# Minibinder design against ribosomal protein uL23

The target was uL23, a protein of the large ribosomal subunit.

Target sequence: MMDEINFWDLVDYPVTSEKAVRLIEDENKLVFQLKGLDIWREDVKESFEEEFKVKLDKVNILITRKGAKRAILKLNSEFSAGDIGVKLGII

Starting binder, a 63-residue miniprotein: SRRRVAKVFPVERDGYVYLNLWYREPDEVGEVLAQARMPEGDPRFAEARAEAEALAERLRRLN

Predicted structure:
Amino acid sequence: MMDEINFWDLVDYPVTSEKAVRLIEDENKLVFQLKGLDIWREDVKESFEEEFKVKLDKVNILITRKGAKRAILKLNSEFSAGDIGVKLGII
Amino acid sequence: SRRRVAKVFPVERDGYVYLNLWYREPDEVGEVLAQARMPEGDPRFAEARAEAEALAERLRRLN
């Protein structure tokens, strides 16, 4: 039971701005708003890969001007960010 | 990932807000189980969100 930190414990929502959608199409990347500042790229990588059964090449973290963390997830070329975008209802 | 997951999140697109309920059974890949659409700024959004969150909480209590 206590071994169950899942992706949605770390993430508020997928980011759906025009730029974020272009990243899906052009760079095989997804962007998520994280729930807090105490969440690190390794946590995001492990939990996302487990939740969606895919592999990520990398995770980049940025801090928005409002002080929130966002994660930019690059999927391995064997997997499609677009397919996951459809599952999430963002495209 | 041995627990049921229920998560409500908004998606803004083309002048609408889609209110999505993500659901995953234990050890499965999840999906958007239900979706509601309304115009951006619709005054009913807060109520719709609250209803979705209540459903999500009921689903999580199955764990």
């Amino acid at each position: 039971m206590m071994d169950e930190i899942n992706f949605w414990d770390l993430v508020d929502y997928p980011v759906t701005s025009e730029k974020a959608v272009r990243l899906i199409e052009d760079e095989n990347k997804l962007v998520f708003q994280l729930k807090g500042l105490d969440i690190w790229r390794e946590d995001v990588k492990e939990s996302f890969e487990e939740e969606f059964k895919v592999k990520l090449d990398k995770v980049n973290i940025l801090i928005t001007r409002k002080g929130a963390k966002r994660a930019i997830l690059k999927l391995n070329s064997e997997f499609s960010a677009g397919d996951i975008g459809v599952k999430l209802g963002i495209i | 990932s041995r627990r049921r997951v229920a998560k409500v999140f908004p998606v803004e697109r083309d002048g609408y807000v889609y209110l999505n309920l993500w659901y995953r059974e234990p050890d499965e890949v999840g999906e958007v189980l239900a979706q509601a659409r309304m115009p951006e700024g619709d005054p009913r959004f807060a109520e719709a969100r609250a209803e979705a969150e209540a459903l999500a909480e009921r689903l999580r209590r199955l764990n």

The site on the target included helix residues W8, E50, E51, F52, K87 and L88, strand residues D12, Y13 and P14, and loop residues such as E4, V11, T16, K35, K53 and G89. The binder faced it with three strands and nearby loops.

All structures and binding outcomes here were computed, not measured. Each variant was made from the best design up to that point, called the baseline, and compared with it. Changes always refer to binder residues.

## R24→Y and V29→T

Carrying R24→Y and V29→T, the binder was predicted to bind far less readily. Binder R24, on the second strand, had formed a salt bridge with target E51, while the loop residue V29 had rested against target K53. The variant had no reliable pose. Losing the charge pair was a plausible cause, but the two changes could not be separated here, and neither was kept.

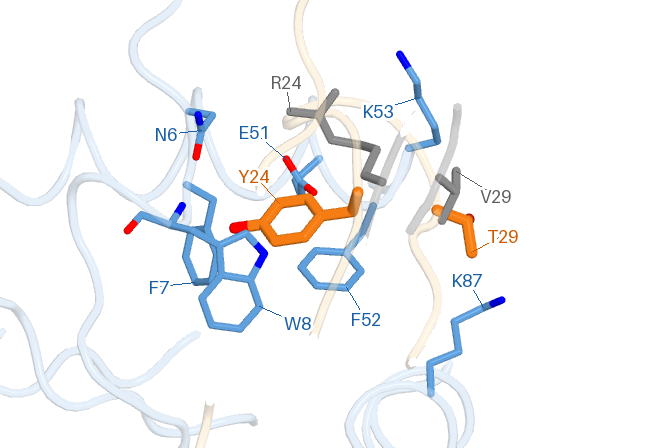
R24→Y and V29→T laid onto the earlier pose near target E51, F52 and K53, with old side chains in gray, new ones in orange and target residues in blue. Here and below, any dashes link polar atoms that lie close in one sampled model; the discussion ignores those that don't recur across predictions.

## E12→M

Given E12→M, the binder was expected to bind no differently. This first-strand glutamate had only grazed target T16. Methionine made a hydrogen bond to T16 through its backbone, while binder K7 lost one to the backbone of target D12. The side chain here seemed to contribute little, and the baseline stood.

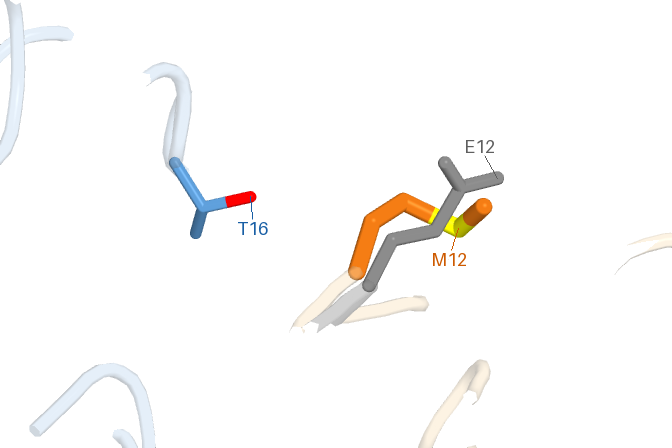
E12→M beside target T16.

## K7→M

Predicted binding after K7→M was reduced. Binder K7, on the first strand, had lain against target W8 and D12 and hydrogen bonded to the backbone of V11 and D12. Methionine has a similar reach but no amino group to donate such bonds, which may explain why no dependable pose emerged. Removing a positive charge near target K35 did not compensate, and lysine stayed.

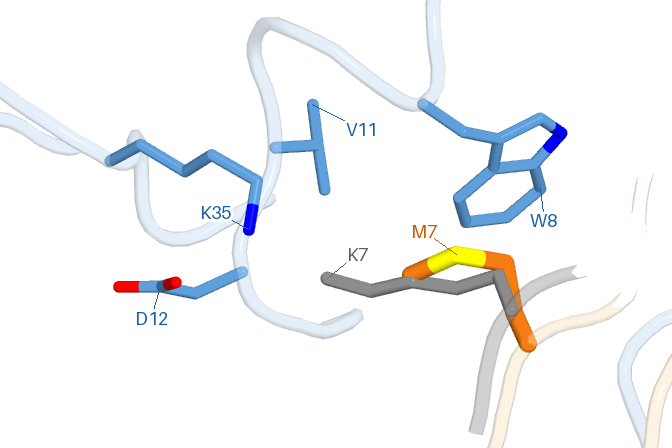
K7→M among target W8, V11, D12 and K35.

## R3→Y

With R3→Y, modelled binding came out about equal to the baseline. In the binder's opening loop, arginine had brushed target E4, and tyrosine merely brushed target M2. Binder S1 gained a backbone hydrogen bond to target E50, but binder D27 also came near that like-charged residue. The position appeared peripheral, and the change was not adopted.

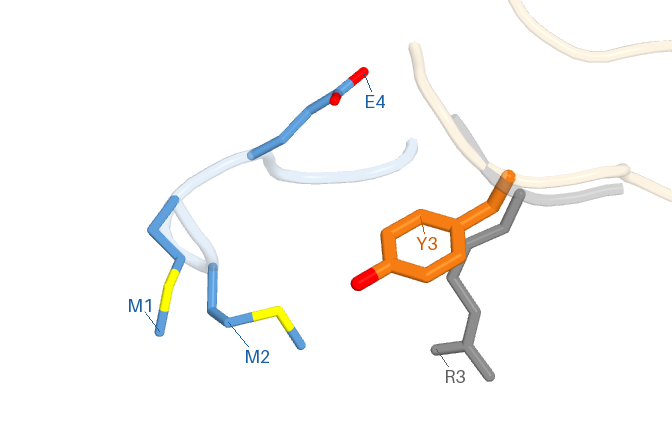
R3→Y near target M1, M2 and E4.

## F9→H

The F9→H variant was predicted to bind much worse. Binder F9, on the first strand, had sat against target W8, Y13, P14 and L88, a largely hydrophobic patch. With histidine, the complex could not be modelled confidently. Its smaller, more polar ring probably suited that surface poorly, and the change was dropped.

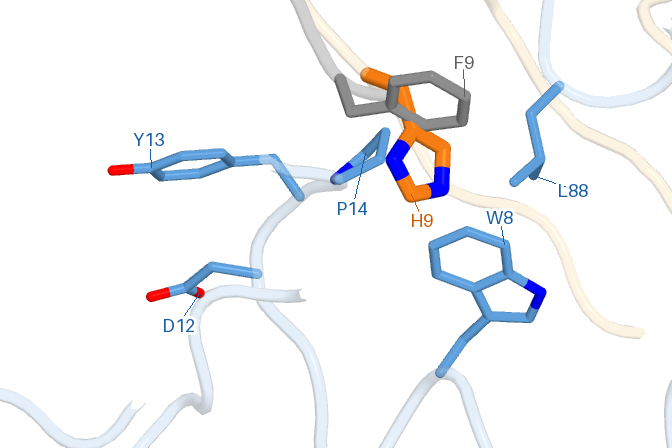
F9→H laid onto the earlier pose among target W8, Y13, P14 and L88.

## W22→K and Q35→L

Bearing W22→K and Q35→L, the binder was predicted to engage the target far less readily. Binder W22, on the second strand, had covered target W8, F52, K87 and L88, whereas Q35, on the third, had hardly reached target G89. No convincing pose remained. Replacing a broad ring with a flexible, charged chain was the likelier cause, although the pair did not establish this. Both were discarded.

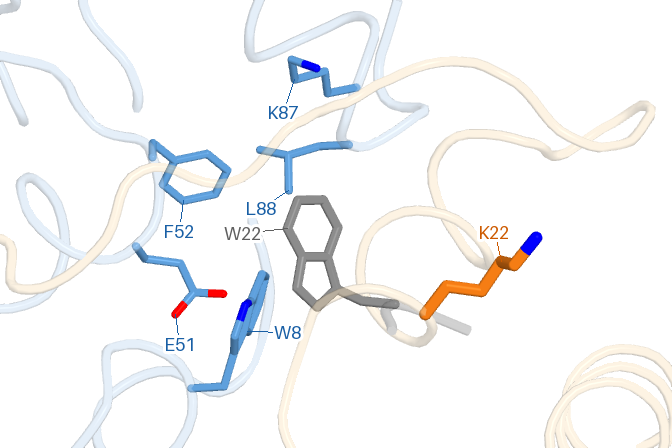
W22→K laid onto the earlier pose near target W8, F52, K87 and L88.

## W22→N

Given W22→N alone, the binder was expected to bind much worse, and it had no trustworthy pose. Asparagine is short and polar, so it presumably could not cover target W8, F52 and L88 as tryptophan had. This showed that the position was sensitive without any accompanying change. The baseline was retained.

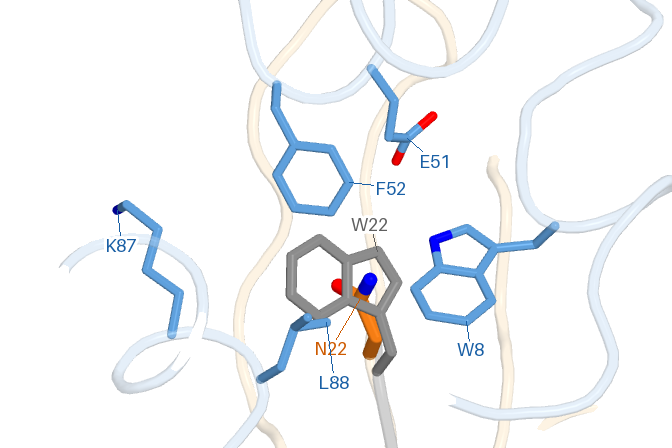
W22→N laid onto the earlier pose near target W8, F52, K87 and L88.

## V5→S

Predicted binding after V5→S was improved. Valine, on the binder's first strand, had packed against target N6 and W8, which serine only skimmed. Elsewhere, binder W22 traded contact with target F52 for E51, and binder E31 reached target K87. Binder K7 lost its packing against target D12 and its bond to the V11 backbone.

A smaller, polar side chain may have let the binder settle differently, but these mixed shifts did not clearly explain the gain. The variant became the baseline.

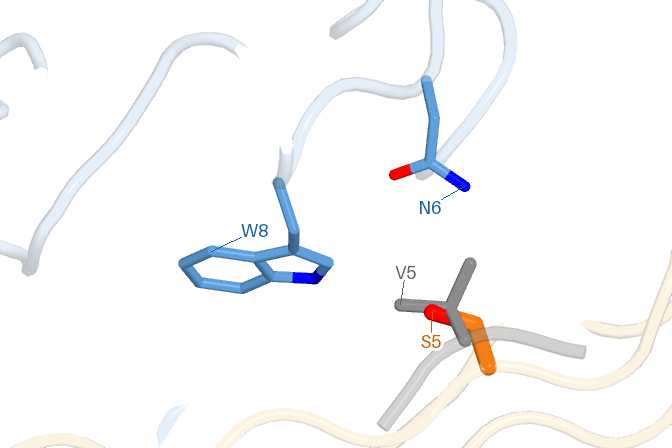
V5→S beside target N6 and W8.

## V32→P

With V32→P, modelled binding came out far weaker than the baseline. Binder V32, on the third strand, had shared a backbone-to-backbone hydrogen bond with target K87 and leaned against L88. Proline lacks a backbone NH and tends to distort strands, either of which could explain the absence of a credible pose. Valine was kept.

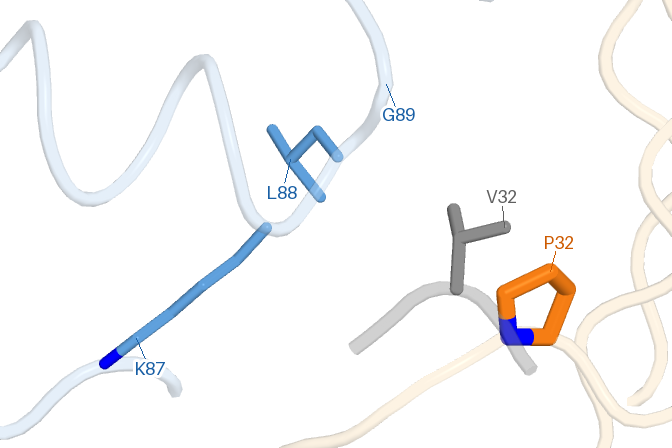
V32→P next to target K87, L88 and G89.

## K7→R and N20→R

The variant with K7→R and N20→R was predicted to bind much worse and could not be placed reliably. In this baseline, binder K7 had rested on target W8, close to the like-charged K35. Binder N20, on the second strand, had hydrogen bonded to the backbone of target L88 and G89. Arginine might have been too bulky at either spot, particularly in place of a short asparagine, but the effects were not separated. Neither change was carried forward.

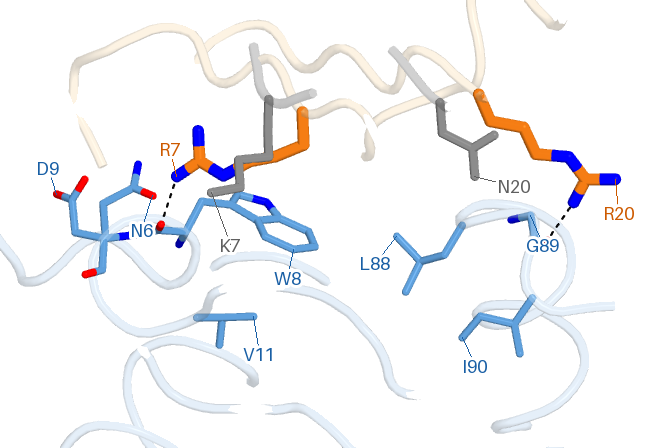
K7→R and N20→R with target W8, V11, L88, G89 and I90.

## R2→Q and G30→D

Carrying R2→Q and G30→D, the binder was predicted to bind far less readily. Both positions lay in loops. Although near target K53, binder R2 had formed salt bridges with target E50 and E51 and bonded to the E50 backbone. Binder G30 had just grazed target K87.

The variant's pose was uncertain. Glutamine removed a charge suited to the acidic pair, and aspartate may have constrained a loop that needed glycine's flexibility. Either could have been responsible, and both were dropped.

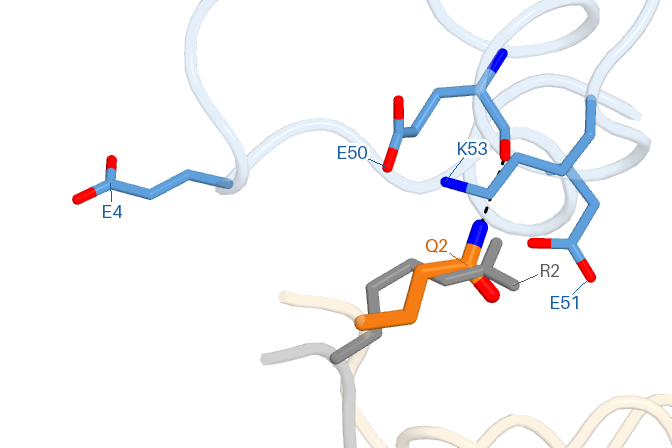
R2→Q near target E4, E50, E51 and K53.

## E12→P and W22→Y

Given E12→P and W22→Y, the binder was expected to bind better. In the baseline, binder W22 had contacted target W8 and E51. Tyrosine kept both, added F52 and L88, and hydrogen bonded to E51. Proline gave up the backbone bond that binder E12 had made to target T16 and scarcely touched it.

Binder K7 regained its contacts with target V11 and D12, while binder R2 lost its salt bridge to target E51 and binder F9 left target W8. A better-fitting ring at position 22 was a reasonable explanation, but the credit belonged to the pair. Both entered the baseline.

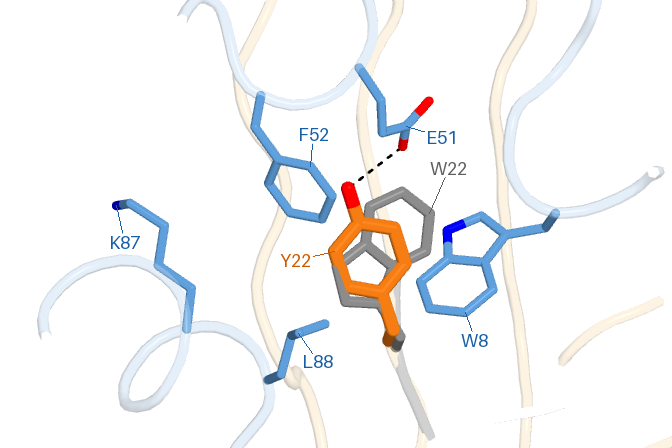
W22→Y among target W8, E51, F52, K87 and L88.

## F9→I

Predicted binding after F9→I was reduced. Isoleucine kept phenylalanine's contacts with target P14 and L88 and added W8, though binder K7 stopped packing against target D12. Hydrophobicity alone seemed insufficient: a branched side chain probably fitted the patch less well than a flat ring. The change was not kept.

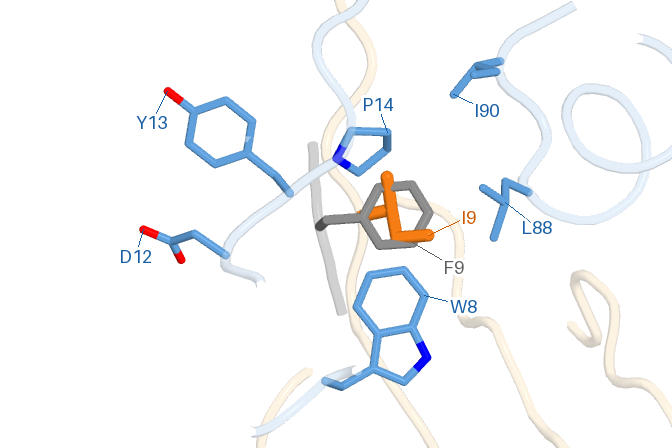
F9→I among target W8, Y13, P14 and L88.

## F9→Y

With F9→Y, modelled binding came out stronger than the baseline. Tyrosine retained target P14 and L88, reached Y13, and formed a hydrogen bond to the L88 backbone. Binder S1 also came to rest against target E50. The likely advantage was that tyrosine preserved the six-membered ring while adding a hydroxyl within reach of a polar partner. This variant became the baseline.

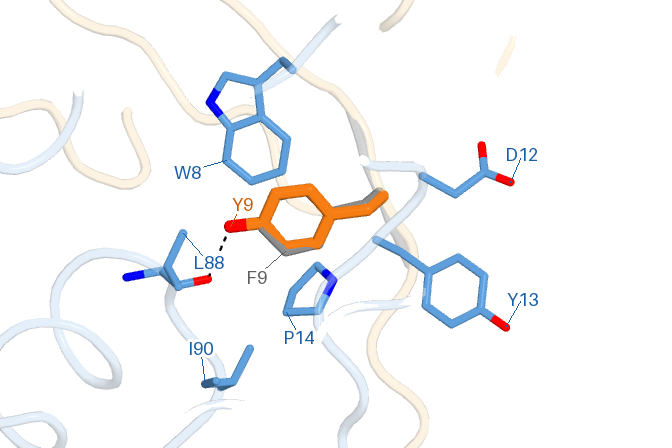
F9→Y among target W8, Y13, P14 and L88.

## K7→N and P12→I

The variant with K7→N and P12→I was predicted to bind worse. Asparagine still met target W8 but lost lysine's packing against D12 and its bonds to the V11 and D12 backbone. Isoleucine, like proline, made only glancing contact with target T16, and binder Y9 picked up target W8. The contacts suggested that asparagine was too short, though its effect was not isolated. Neither change was adopted.

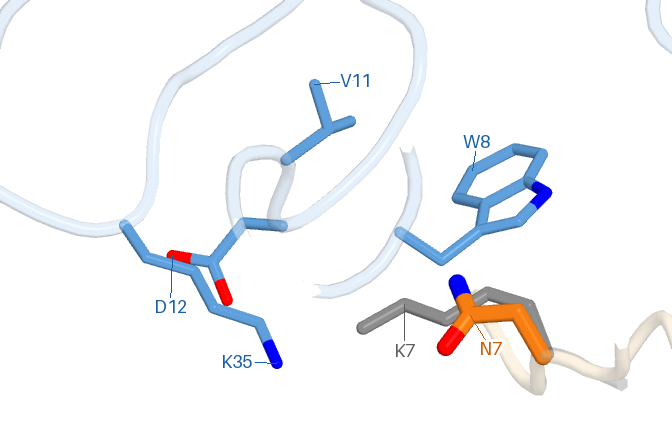
K7→N near target W8, V11, D12 and K35.

## S5→V and Y22→W

With S5→V and Y22→W restoring two starting residues, the binder was predicted to bind less readily. In this baseline, binder S5 and Y22 had both hydrogen bonded to target E51. Valine instead lay against target W8, while tryptophan kept W8, F52 and L88 but exchanged E51 for K87. Binder Y9 gained target W8, and binder S1 lost its hold on target E4 and E50.

Fewer polar contacts with this acidic region may have caused the decline, which could not be assigned to either change alone. Serine and tyrosine stayed.

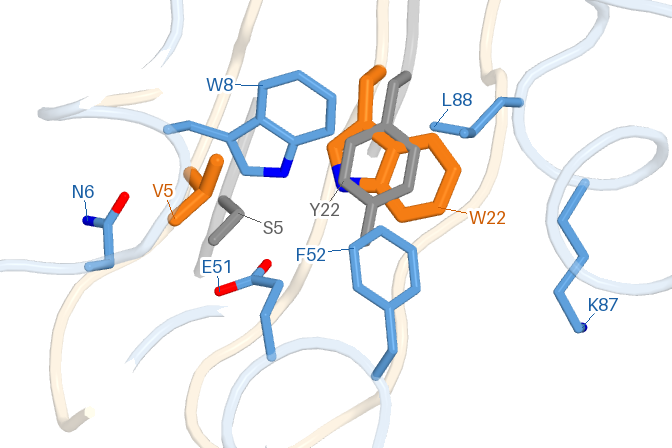
Y22→W and S5→V near target N6, W8, E51, F52 and L88.

## R24→Y

Given R24→Y alone, the binder was expected to bind far worse, and no reliable pose was found. Arginine had packed against target E51 and formed a salt bridge with it, which neutral tyrosine could not reproduce. This suggested that the same change could have accounted for the earlier result with V29→T. Arginine was retained.

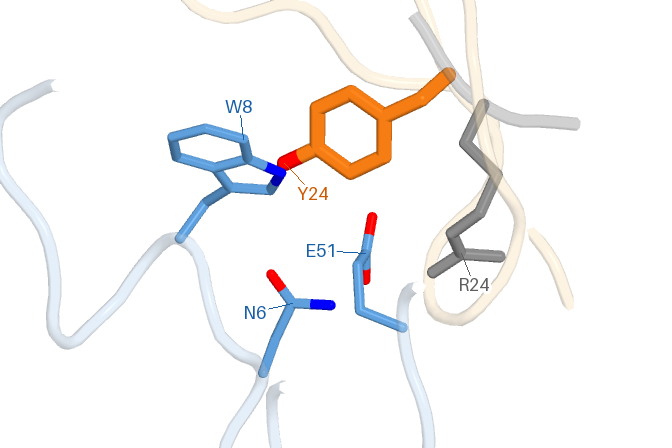
R24→Y near target N6, W8 and E51.

## Y9→L

Predicted binding after Y9→L was greatly reduced. Leucine contacted target W8, P14 and L88, but lost Y13 and the hydrogen bond to the L88 backbone. In the binder's opening loop, S1 released target E4 and E50, while R2 moved onto E50 and near the like-charged target K53. As with isoleucine, an aliphatic side chain appeared to be a poor substitute for the ring. The baseline stood.

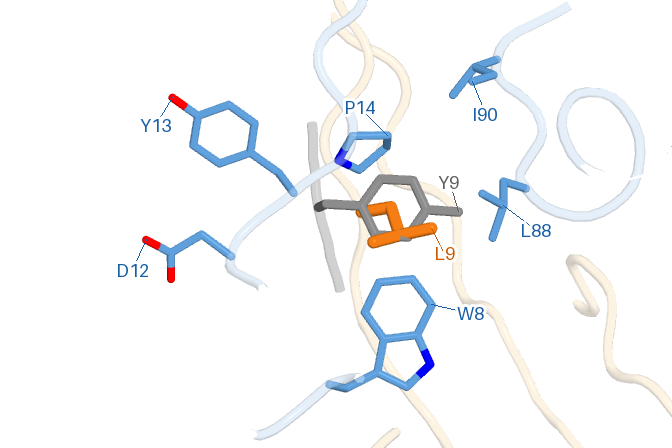
Y9→L among target W8, Y13, P14 and L88.

## Y22→F

With Y22→F, modelled binding came out about equal to the baseline. Phenylalanine kept target W8, F52 and L88 but lost both the packing and the hydrogen bond with E51. Binder S1 also stopped packing against target E50. The ring therefore seemed to matter more than the hydroxyl at this position. With no clear gain, tyrosine remained.

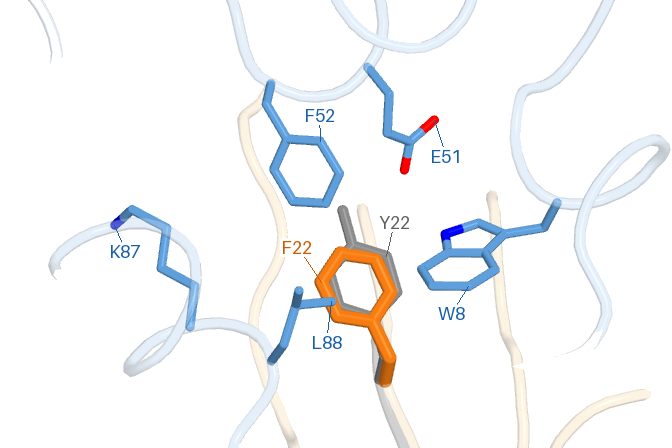
Y22→F among target W8, E51, F52 and L88.

## Final design

The best design carried V5→S, F9→Y, E12→P and W22→Y. It was predicted to bind far better than the starting binder, and its interface was modelled with confidence.

Final sequence: SRRRSAKVYPVPRDGYVYLNLYYREPDEVGEVLAQARMPEGDPRFAEARAEAEALAERLRRLN

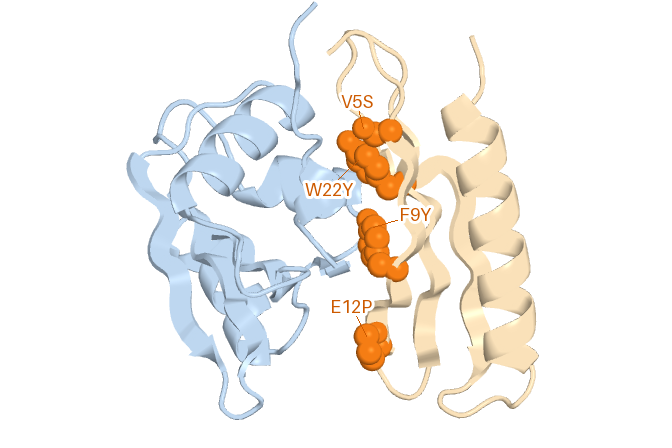
The whole final complex, with the target in pale blue, the binder in pale orange and the side chains that differ from the start as orange spheres.

## What the target wanted from a binder

The predictions favored aromatic residues at binder positions 9 and 22, both contacting target L88. Position 9, against target Y13 and P14, did best with tyrosine, followed by phenylalanine; histidine, isoleucine and leucine all reduced predicted binding. Position 22, against target W8 and F52, took tyrosine or phenylalanine about equally well. Tryptophan was workable there, whereas asparagine, and lysine in a paired change, fared very poorly.

Around these rings, the models favored binder R24 for its salt bridge to target E51 and K7 for its reach to the target V11 and D12 backbone. Serine was preferred to valine at position 5. Position 32 appeared to need an intact backbone bond to target K87, making proline a residue to avoid there. Binder R2 and N20 seemed worth preserving, although each was changed only as part of a pair.

Binder positions 3 and 12 looked more permissive, and position 12 even accommodated proline. Overall, the predictions favored flat rings on the hydrophobic patch, a positive charge facing target E51, and hydrogen bonds to the target's exposed backbone.